# Nanobody design against a bacterial polyketide cyclase/dehydrase

Target sequence: MTTSWSRSYCQEITASPEKVWAVLADVSTWKEWNAGVEAIEIEGAFASGVWFSMVLPDNEVFRSQLIDVSVPLHFVDATWIGETVVRVTHSIEPLPMDRCRVTFTANAEGPEAQDIGDGASADFPEVLVSLAMYVEKR

Starting nanobody, numbered sequentially like the target: EVQLVESGGGLVQPGGSLRLSCAASDYISKFYAMGWYRQAPGKGREFVAAINKYGSTNYADSVKGRFTISRDNSKNTVYLQMNSLRAEDTAVYYCAARKFMITRYLYWGQGTQVTVSS

Structure prediction before any mutation:
């Protein structure tokens, strides 16, 4: 039986979906609004199948793969922690008057899915607020 | 509020050993990773060693093979065993904790002095 865990957080942003996408798809901006990012490198274009790596101050490295990229509406990345996979879906829902709702959904499957999924997504509310502030001020 | 308190620093001769301890005001199991940084006079703070909640460790190249980090959840403490100490290991050693799996922000202790001198 596969153990499964999921949690979603959302944030309305006063900006067009395309403006939000431009920020999300440019990993070089991530350190400016995502407190979880110290250093990041992407191994190609922002496209399905491409890997990126985040390096933390204590030299821990998280390597993730873009597994679905649907411009400008969503992308999914996958990160393996042992035998557990954490997938994060980043969705942009258009709203009237040049607004959108951005949702980050974390899905964890495998051993210790609840603990790993919670740890991977606990800061998403703060990340989403910071993303909104970053996009809205540009 | 999280507080981290280091102990075990002191004066030691080259080739000697010290064991640093870091106690937390909250359960260490609530942090994804804990570790040690050091700062020598006139230099920036540099990473030394870290251990995450699953037991995976990272070490700076300058200390590999000489330093060992460990954690004991029952004593709510993280340890740094420092062997084969050298003069260049002289620094203030800071305990630090990373609360979330992916964050660049750290909680810091007050530091403990380690001096390696003949």
């Amino acid at each position: 039986m596969t153990t499964s865990w999921s949690r979603s957080y959302c944030q309305e942003i006063t900006a067009s979906p395309e403006k939000v996408w431009a920020v999300l798809a440019d990993v070089s901006t991530w350190k400016e609004w995502n407190a979880g990012v110290e250093a990041i490198e992407i191994e190609g274009a922002f496209a399905s199948g491409v890997w990126f790596s985040m390096v933390l101050p204590d030299n821990e490295v998280f390597r993730s793969q873009l597994i679905d990229v649907s411009v400008p509406l969503h992308f999914v990345d996958a990160t393996w922690i042992g035998e557990t996979v954490v997938r994060v879906t980043h969705s942009i829902e258009p709203l009237p008057m040049d607004r959108c709702r951005v949702t980050f959904t974390a899905n964890a499957e495998g051993p210790e899915a609840q603990d790993i999924g919670d740890g991977a997504s606990a800061d998403f509310p703060e990340v989403l607020v910071s993303l909104a502030m970053y996009v809205e001020k540009r | 509020e999280v507080q981290l308190v280091e102990s075990g620093g002191g004066l030691v001769q080259p080739g000697g050993s010290l064991r640093l301890s870091c106690a937390a005001s909250d359960y260490i199991s609530k942090f994804y990773a804990m570790g040690w940084y050091r700062q020598a006079p006139g230099k920036g703070r540099e990473f030394v060693a870290a251990i995450n909640k699953y037991g995976s460790t990272n070490y700076a190249d300058s200390v590999k093979g000489r330093f060992t980090i460990s954690r004991d959840n029952s004593k709510n403490t993280v340890y740094l065993q420092m062997n084969s100490l050298r003069a260049e290991d002289t620094a203030v050693y800071y305990c630090a904790a990373r609360k979330f799996m992916i964050t660049r922000y750290l909680y810091w202790g007050q530091g403990t002095q380690v001096t390696v001198s003949s």

Every structure and binding outcome here is a computed prediction, and nothing has been measured.

## Step 1: N52H, I102N, R104M

In the starting binder, our first reference, N52 hydrogen-bonds to target E60, and I102 rests against target G36, M54 and F62. R104 hydrogen-bonds to the target backbone at K31, A35 and V37. When these changes are modeled, the complex is destabilized. The variant cannot be placed reliably, so lost hydrogen bonds and lost nonpolar contact are only possible causes.

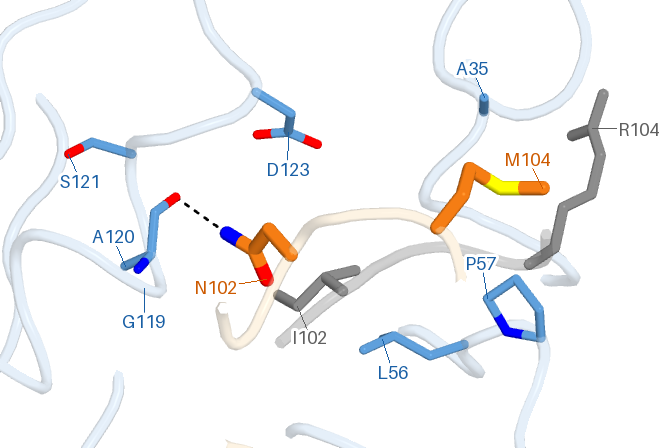
I102N and R104M near target A35, L56 and P57, with old side chains gray, new ones orange and target residues blue. In every panel, a dashed line is a polar contact in that particular model; a bond that most other predictions lack is treated as absent in the text.

## Step 2: N58L, F100L, R104G

Binder N58 grazes target D58, N59 and E60, F100 leans on target A122 and D123, and R104 bonds to the target's backbone. The variant's predicted grip is much looser than before. Its position is uncertain, but leucine offers less surface than F100's ring, and glycine may make CDR3 too flexible.

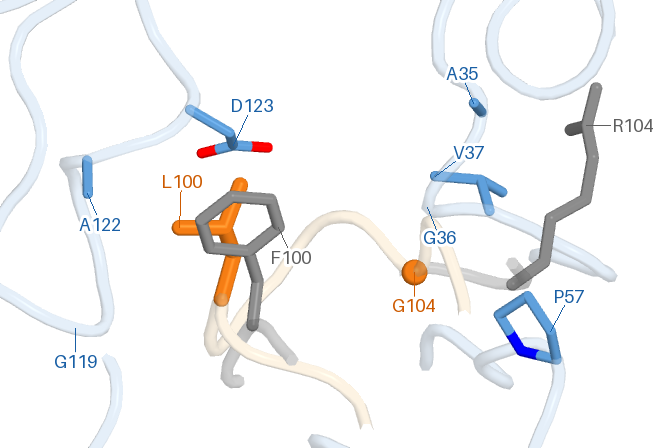
R104G and F100L near target A35, P57, A122 and D123.

## Step 3: Y32I, K53H, M101G

Binder Y32 hydrogen-bonds to target E60 and touches F62, while K53 has no lasting partner. M101 sits among target F62, I81, I116, G119 and A120. There is reason to expect much weaker binding from this variant. No dependable pose emerges. Glycine would leave that nonpolar pocket empty, and isoleucine cannot replace Y32's hydrogen bond.

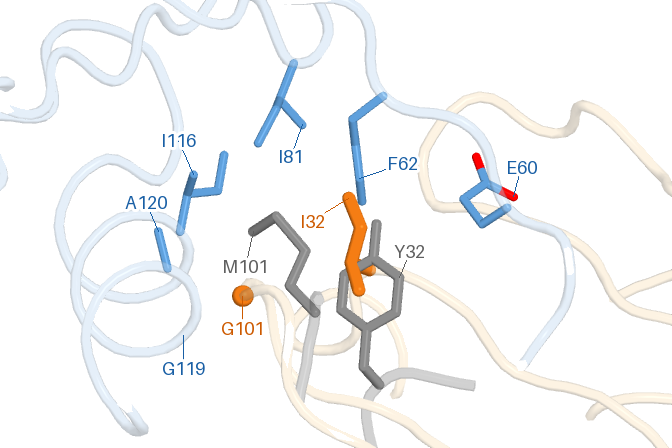
M101G and Y32I near target E60, F62, I81 and I116.

## Step 4: R98N, I102Y, Y105M

Binder R98 forms salt bridges with target D58 and E60, I102 touches target G36, M54 and F62, and Y105 lies against target A35. We'd expect this variant to bind more weakly than the reference. Its placement is unresolved. One plausible cost is that short, neutral asparagine cannot balance the target's acidic pair.

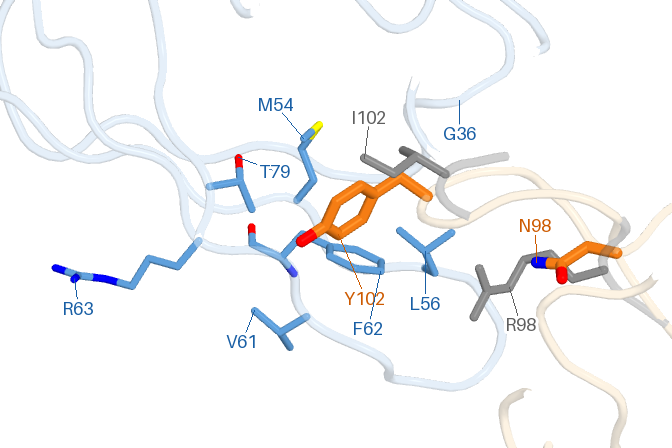
I102Y and R98N near target G36, M54, L56 and F62, with the variant laid onto the earlier design's pose.

## Step 5: Y32R, F100S, L106E

Binder Y32 contacts target E60 and F62, F100 meets target A122 and D123, and L106 brushes target P57. Together the changes are predicted to weaken binding. The model finds no trustworthy arrangement. Losing both aromatic rings may matter, as may adding a negative charge near an acidic surface.

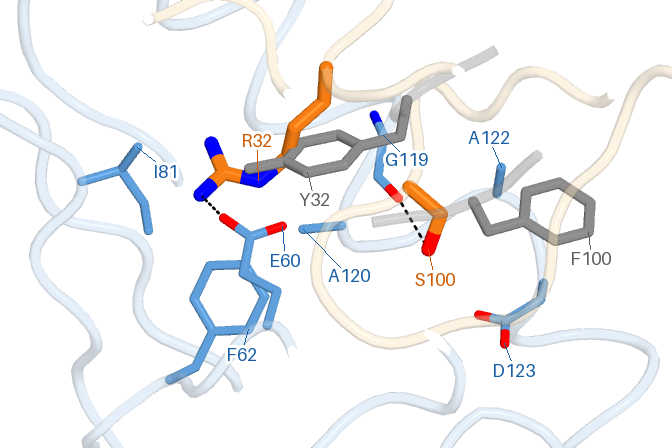
Y32R and F100S near target E60, F62, A122 and D123.

## Step 6: K53R, N58Y, M101W

Binder K53 lacks a steady partner, N58 skims target D58 through E60, and M101 occupies the pocket by target F62, I81 and I116. When these changes are modeled, the complex is stabilized, and the variant becomes the reference.

R53 forms salt bridges with target E112 and D115. Y58 lies along target N59 and E60, hydrogen-bonding to the latter. W101 keeps methionine's contacts, reaches target T79 and hydrogen-bonds to the backbone of target I116. Tryptophan probably suits the pocket by combining nonpolar bulk with an NH donor, though any of the three changes could contribute.

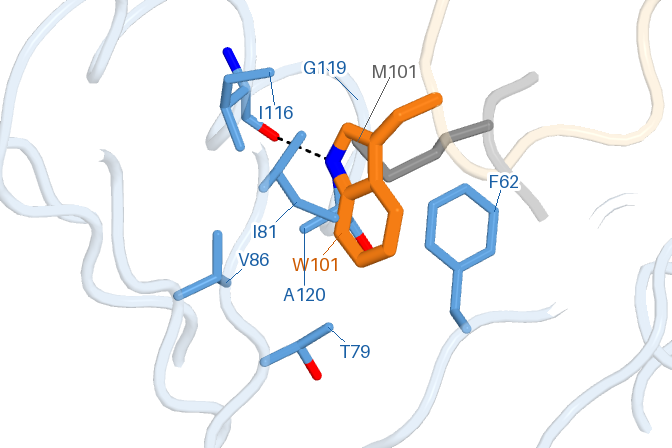
M101W among target F62, T79, I81, V86 and I116.

## Step 7: F100Y, R104T

In the new reference, binder F100 lies on the target helix at D118, G119 and A122, and R104 touches only target A35. The variant's predicted grip is tighter than before, so both changes carry forward.

Y100 stays against target D118 and G119, T104 meets target G36 and P57, and the unchanged binder Y54 gains contact with target E112. Compact threonine may fit better beside the target's loops. The contacts show no particular role for the added tyrosine hydroxyl.

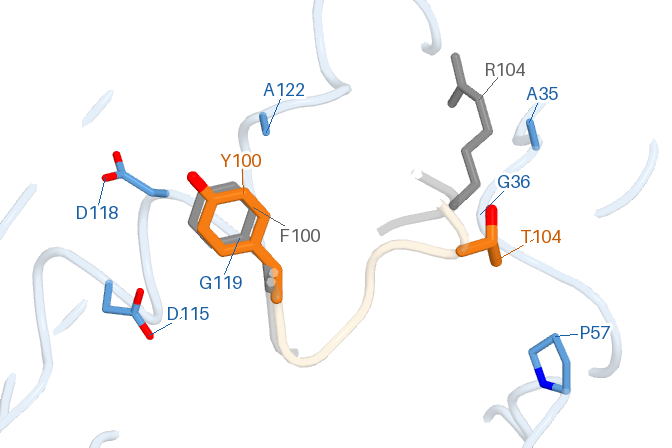
F100Y and R104T near target G36, P57, D118 and G119.

## Step 8: Y100F, W101F

Binder Y100 covers target D118 and G119. W101 fills the pocket, now touching target V86 too, and bonds to the backbone of target I116. There is reason to expect that these changes make binding much weaker. No reliable pose is found. Since the step 6 design accommodates F100, the smaller ring and missing NH at 101 are the likelier cause.

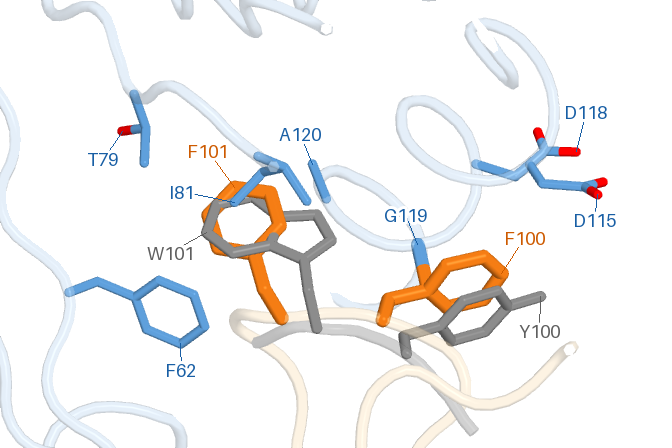
W101F and Y100F near target F62, I81, D118 and G119.

## Step 9: Y32L, N52Q, Y100F

Binder Y32 and N52 both hydrogen-bond to target E60, while Y100 rests on the target helix. We'd expect this variant to bind far more weakly than the reference. It has no well-defined position. Leucine lacks a side-chain donor and glutamine places its amide farther out, so both bonds to E60 may suffer.

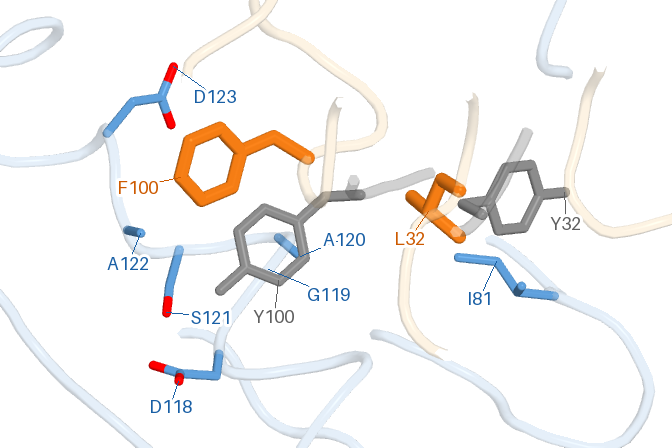
Y100F and Y32L near target I81, D118, G119 and A122.

## Step 10: Y58F, Y59Q, Y100T

Binder Y58 touches target N59 and hydrogen-bonds to target E60. Binder Y59 bonds through its backbone to target N59, and Y100 covers target D118 and G119. The changes are predicted to weaken binding greatly. The docking is uncertain, but losing the hydroxyl at 58 and the ring at 100 could both hurt. Glutamine could in principle keep the backbone bond.

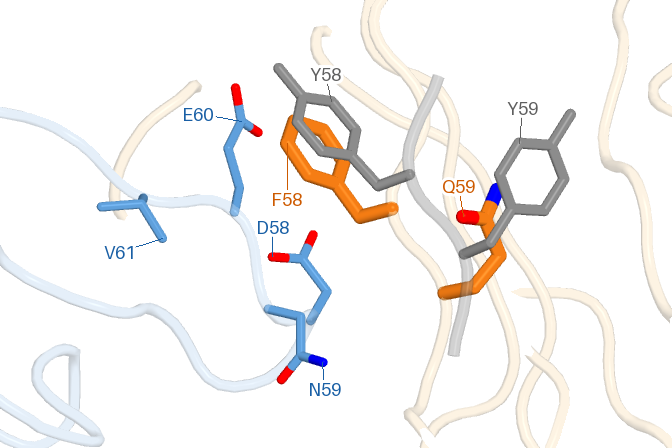
Y58F and Y59Q near target D58, N59, E60 and V61.

## Step 11: N52M, R53Q, Y58F

Binder N52 and Y58 hydrogen-bond to target E60, and R53 pairs with target E112 and D115. When this combination is modeled, the complex is strongly destabilized. The binder cannot be located with confidence. Each change removes a donor or a positive charge facing a target carboxylate, which may explain the loss.

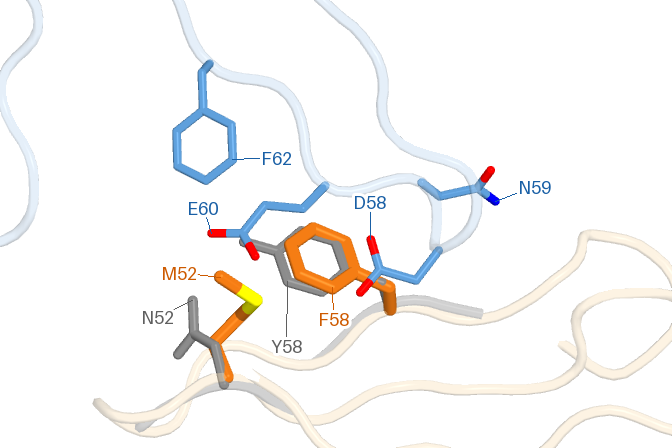
Y58F and N52M near target N59, E60 and F62, with the variant laid onto the earlier design's pose.

## Step 12: Y100F, I102G, T104R

Binder Y100 lies against target D118 and G119, I102 against target M54, and T104 against target G36 and P57. The variant's predicted grip is far looser than before, and its pose is unclear. Two changes simply undo step 7, which casts suspicion on glycine at 102, perhaps for loosening the loop beside W101.

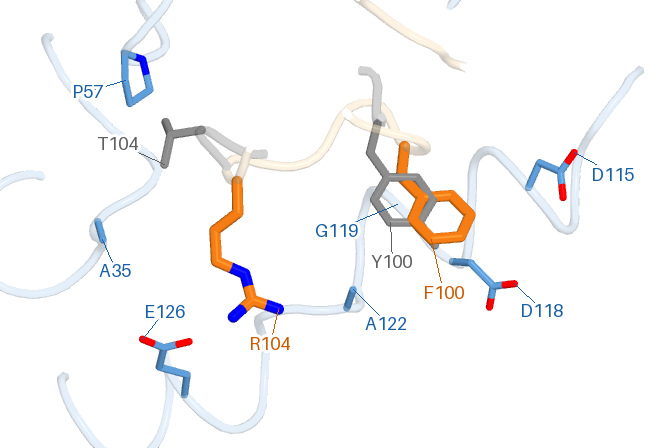
Y100F and T104R near target A35, P57, D118 and G119.

## Step 13: Y32M, R53S, Y58E

Binder Y32 and Y58 hydrogen-bond to target E60, and R53 forms salt bridges with target E112 and D115. There is reason to expect much weaker binding after these changes. The binder adopts a different pose, with M32 against target A122 and D123, S53 just reaching target A35, and E58 without a steady partner. The lost polar contacts probably helped set the earlier orientation.

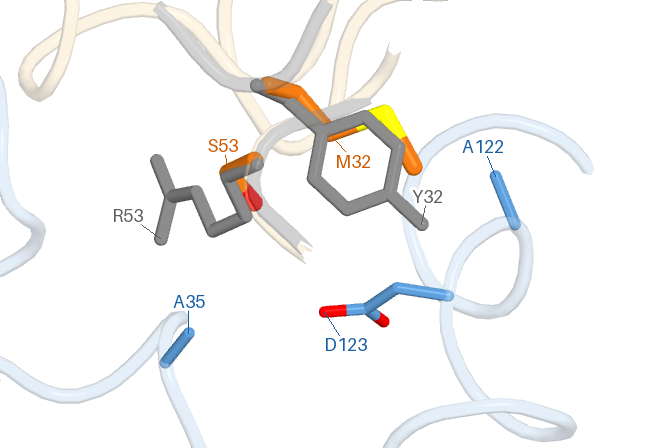
Y32M and R53S near target A35, A122 and D123, with the old binder laid onto the new pose.

## Step 14: K99R, I102T, T103W

Binder K99 and T103 make no lasting target contact, and I102 touches target M54. We'd expect this variant to bind more strongly than the reference, which it replaces.

R99 forms a salt bridge with target D115, and T102 hydrogen-bonds to the backbone of target G119. W103 spreads across target G36, L56, P57 and D58. Binder Y100 gains contact with target D115, and Y105 with target A122. Meanwhile, binder Y54 loses target E112, and Y58 loses its hydrogen bond to target E60. Putting two idle positions to use probably helps outweigh these losses, though no change is tested alone.

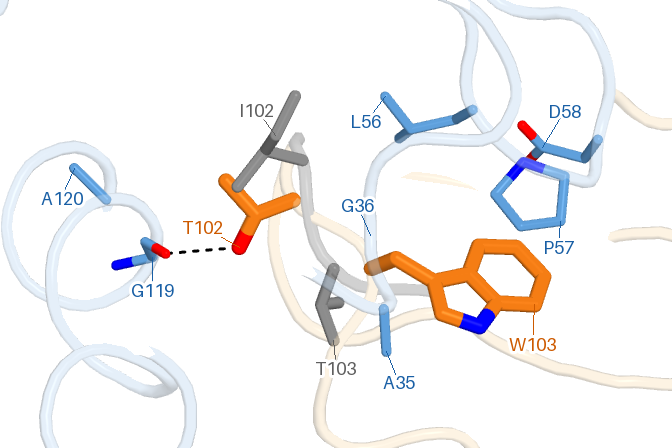
I102T and T103W near target G36, L56, P57 and G119.

## Step 15: Y58F, Y100T

Binder Y58 rests against target N59 and E60, and Y100 spans target D115, D118 and G119. The pair of changes is predicted to weaken binding sharply. F58 keeps the same partners, but T100 touches only target G119. Binder R99 also loses its salt bridge to target D115, and W103 leaves target L56. This suggests that the ring at 100 both covers the helix and positions its CDR3 neighbors.

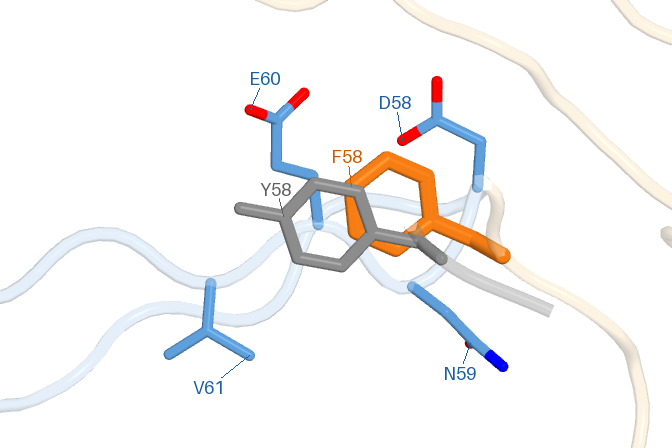
Y58F beside target D58, N59, E60 and V61.

## Step 16: A50R, Y58E, R99Y

Binder A50 touches target D58, Y58 lies along target N59 and E60, and R99 pairs with target D115. When these changes are modeled, the complex is greatly destabilized.

R50 gains a salt bridge to target E60, but binder R98 loses its own, so the arginines may be competing. E58 touches only target N59 and brings a negative charge near the acidic patch. Y99 finds no steady partner, and Y100 loses target D115.

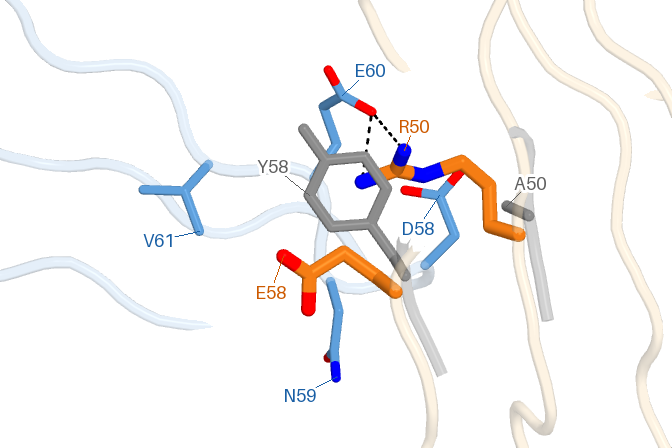
A50R and Y58E near target D58, N59 and E60.

## Step 17: Y59S, W101F, T102I

Binder Y59 bonds through its backbone to target N59. W101 fills the pocket, and it and T102 hydrogen-bond to the target backbone at I116 and G119, respectively. The variant's predicted grip is much looser than before. No convincing pose results. Neither F101 nor I102 has a side-chain donor for the helix, although earlier references tolerate I102.

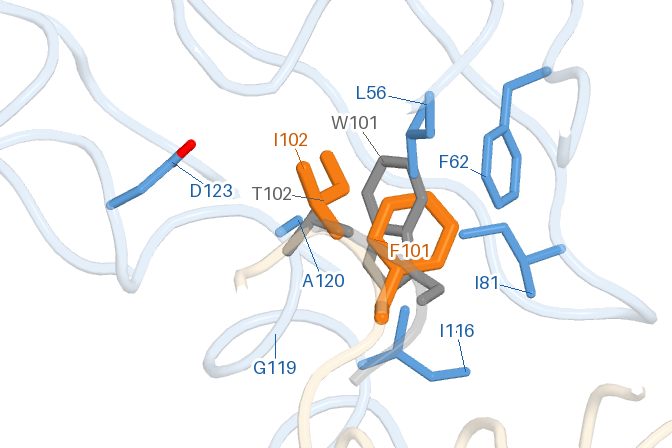
W101F and T102I near target F62, I81, I116 and G119.

## Step 18: Y58N, Y100F, W101F

Binder Y58 contacts target N59 and E60, Y100 covers target D115, D118 and G119, and W101 holds the pocket. There is reason to expect that these changes make binding weaker. N58 loses target E60, and F100 loses target D115. F101 stays in the pocket but gives up target T79 and the hydrogen bond to target I116. These small losses probably add up.

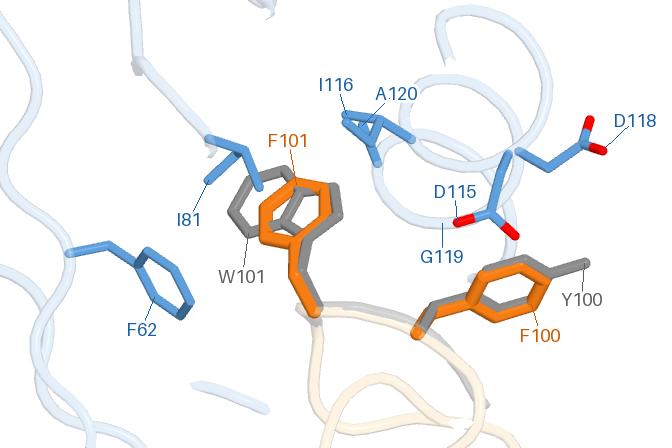
W101F and Y100F near target F62, I81, D115 and I116.

## What the target wants

The best design comes from step 14 and is predicted to bind far better than the start, with a confidently modeled interface. It carries K53R, N58Y, K99R, F100Y, M101W, I102T, T103W and R104T.

Final sequence: EVQLVESGGGLVQPGGSLRLSCAASDYISKFYAMGWYRQAPGKGREFVAAINRYGSTYYADSVKGRFTISRDNSKNTVYLQMNSLRAEDTAVYYCAARRYWTWTYLYWGQGTQVTVSS

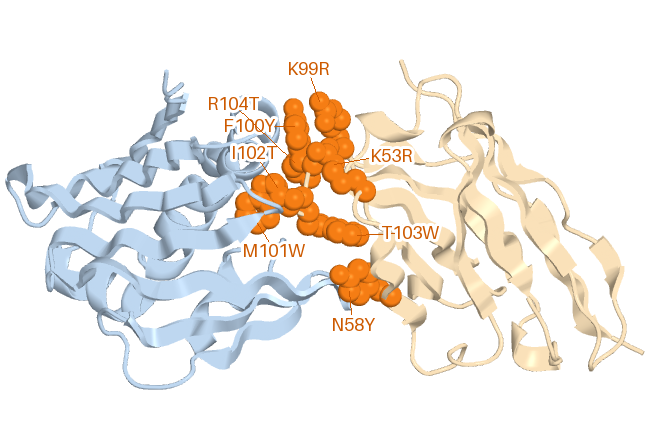
The whole final complex, with the target pale blue, the binder pale orange and side chains that differ from the start as orange spheres.

Because the changes come in groups, advice on any single position is an inference. The predictions favor tryptophan at binder 101, filling the pocket of target F62, T79, I81, I116 and A120 while hydrogen-bonding to its backbone. They also favor tyrosine at 100 and a small donor such as threonine at 102 against the target helix. Tryptophan at 103 covers the target's loops around G36 and P57, with compact threonine next to it at 104.

The target's acidic patches favor positive charges and hydrogen-bond donors. Binder R98 pairs with target D58 and E60, R53 with target E112 and D115, and R99 with target D115. Binder Y32 and N52 donate to target E60, while F47, A50, Y58 and the backbone of Y59 hold the target's D58 to E60 stretch.

The predictions argue against glycine in the contacting part of CDR3, smaller side chains at 100 or 101, glutamate at 58, an extra arginine at 50 and the removal of donors around target E60.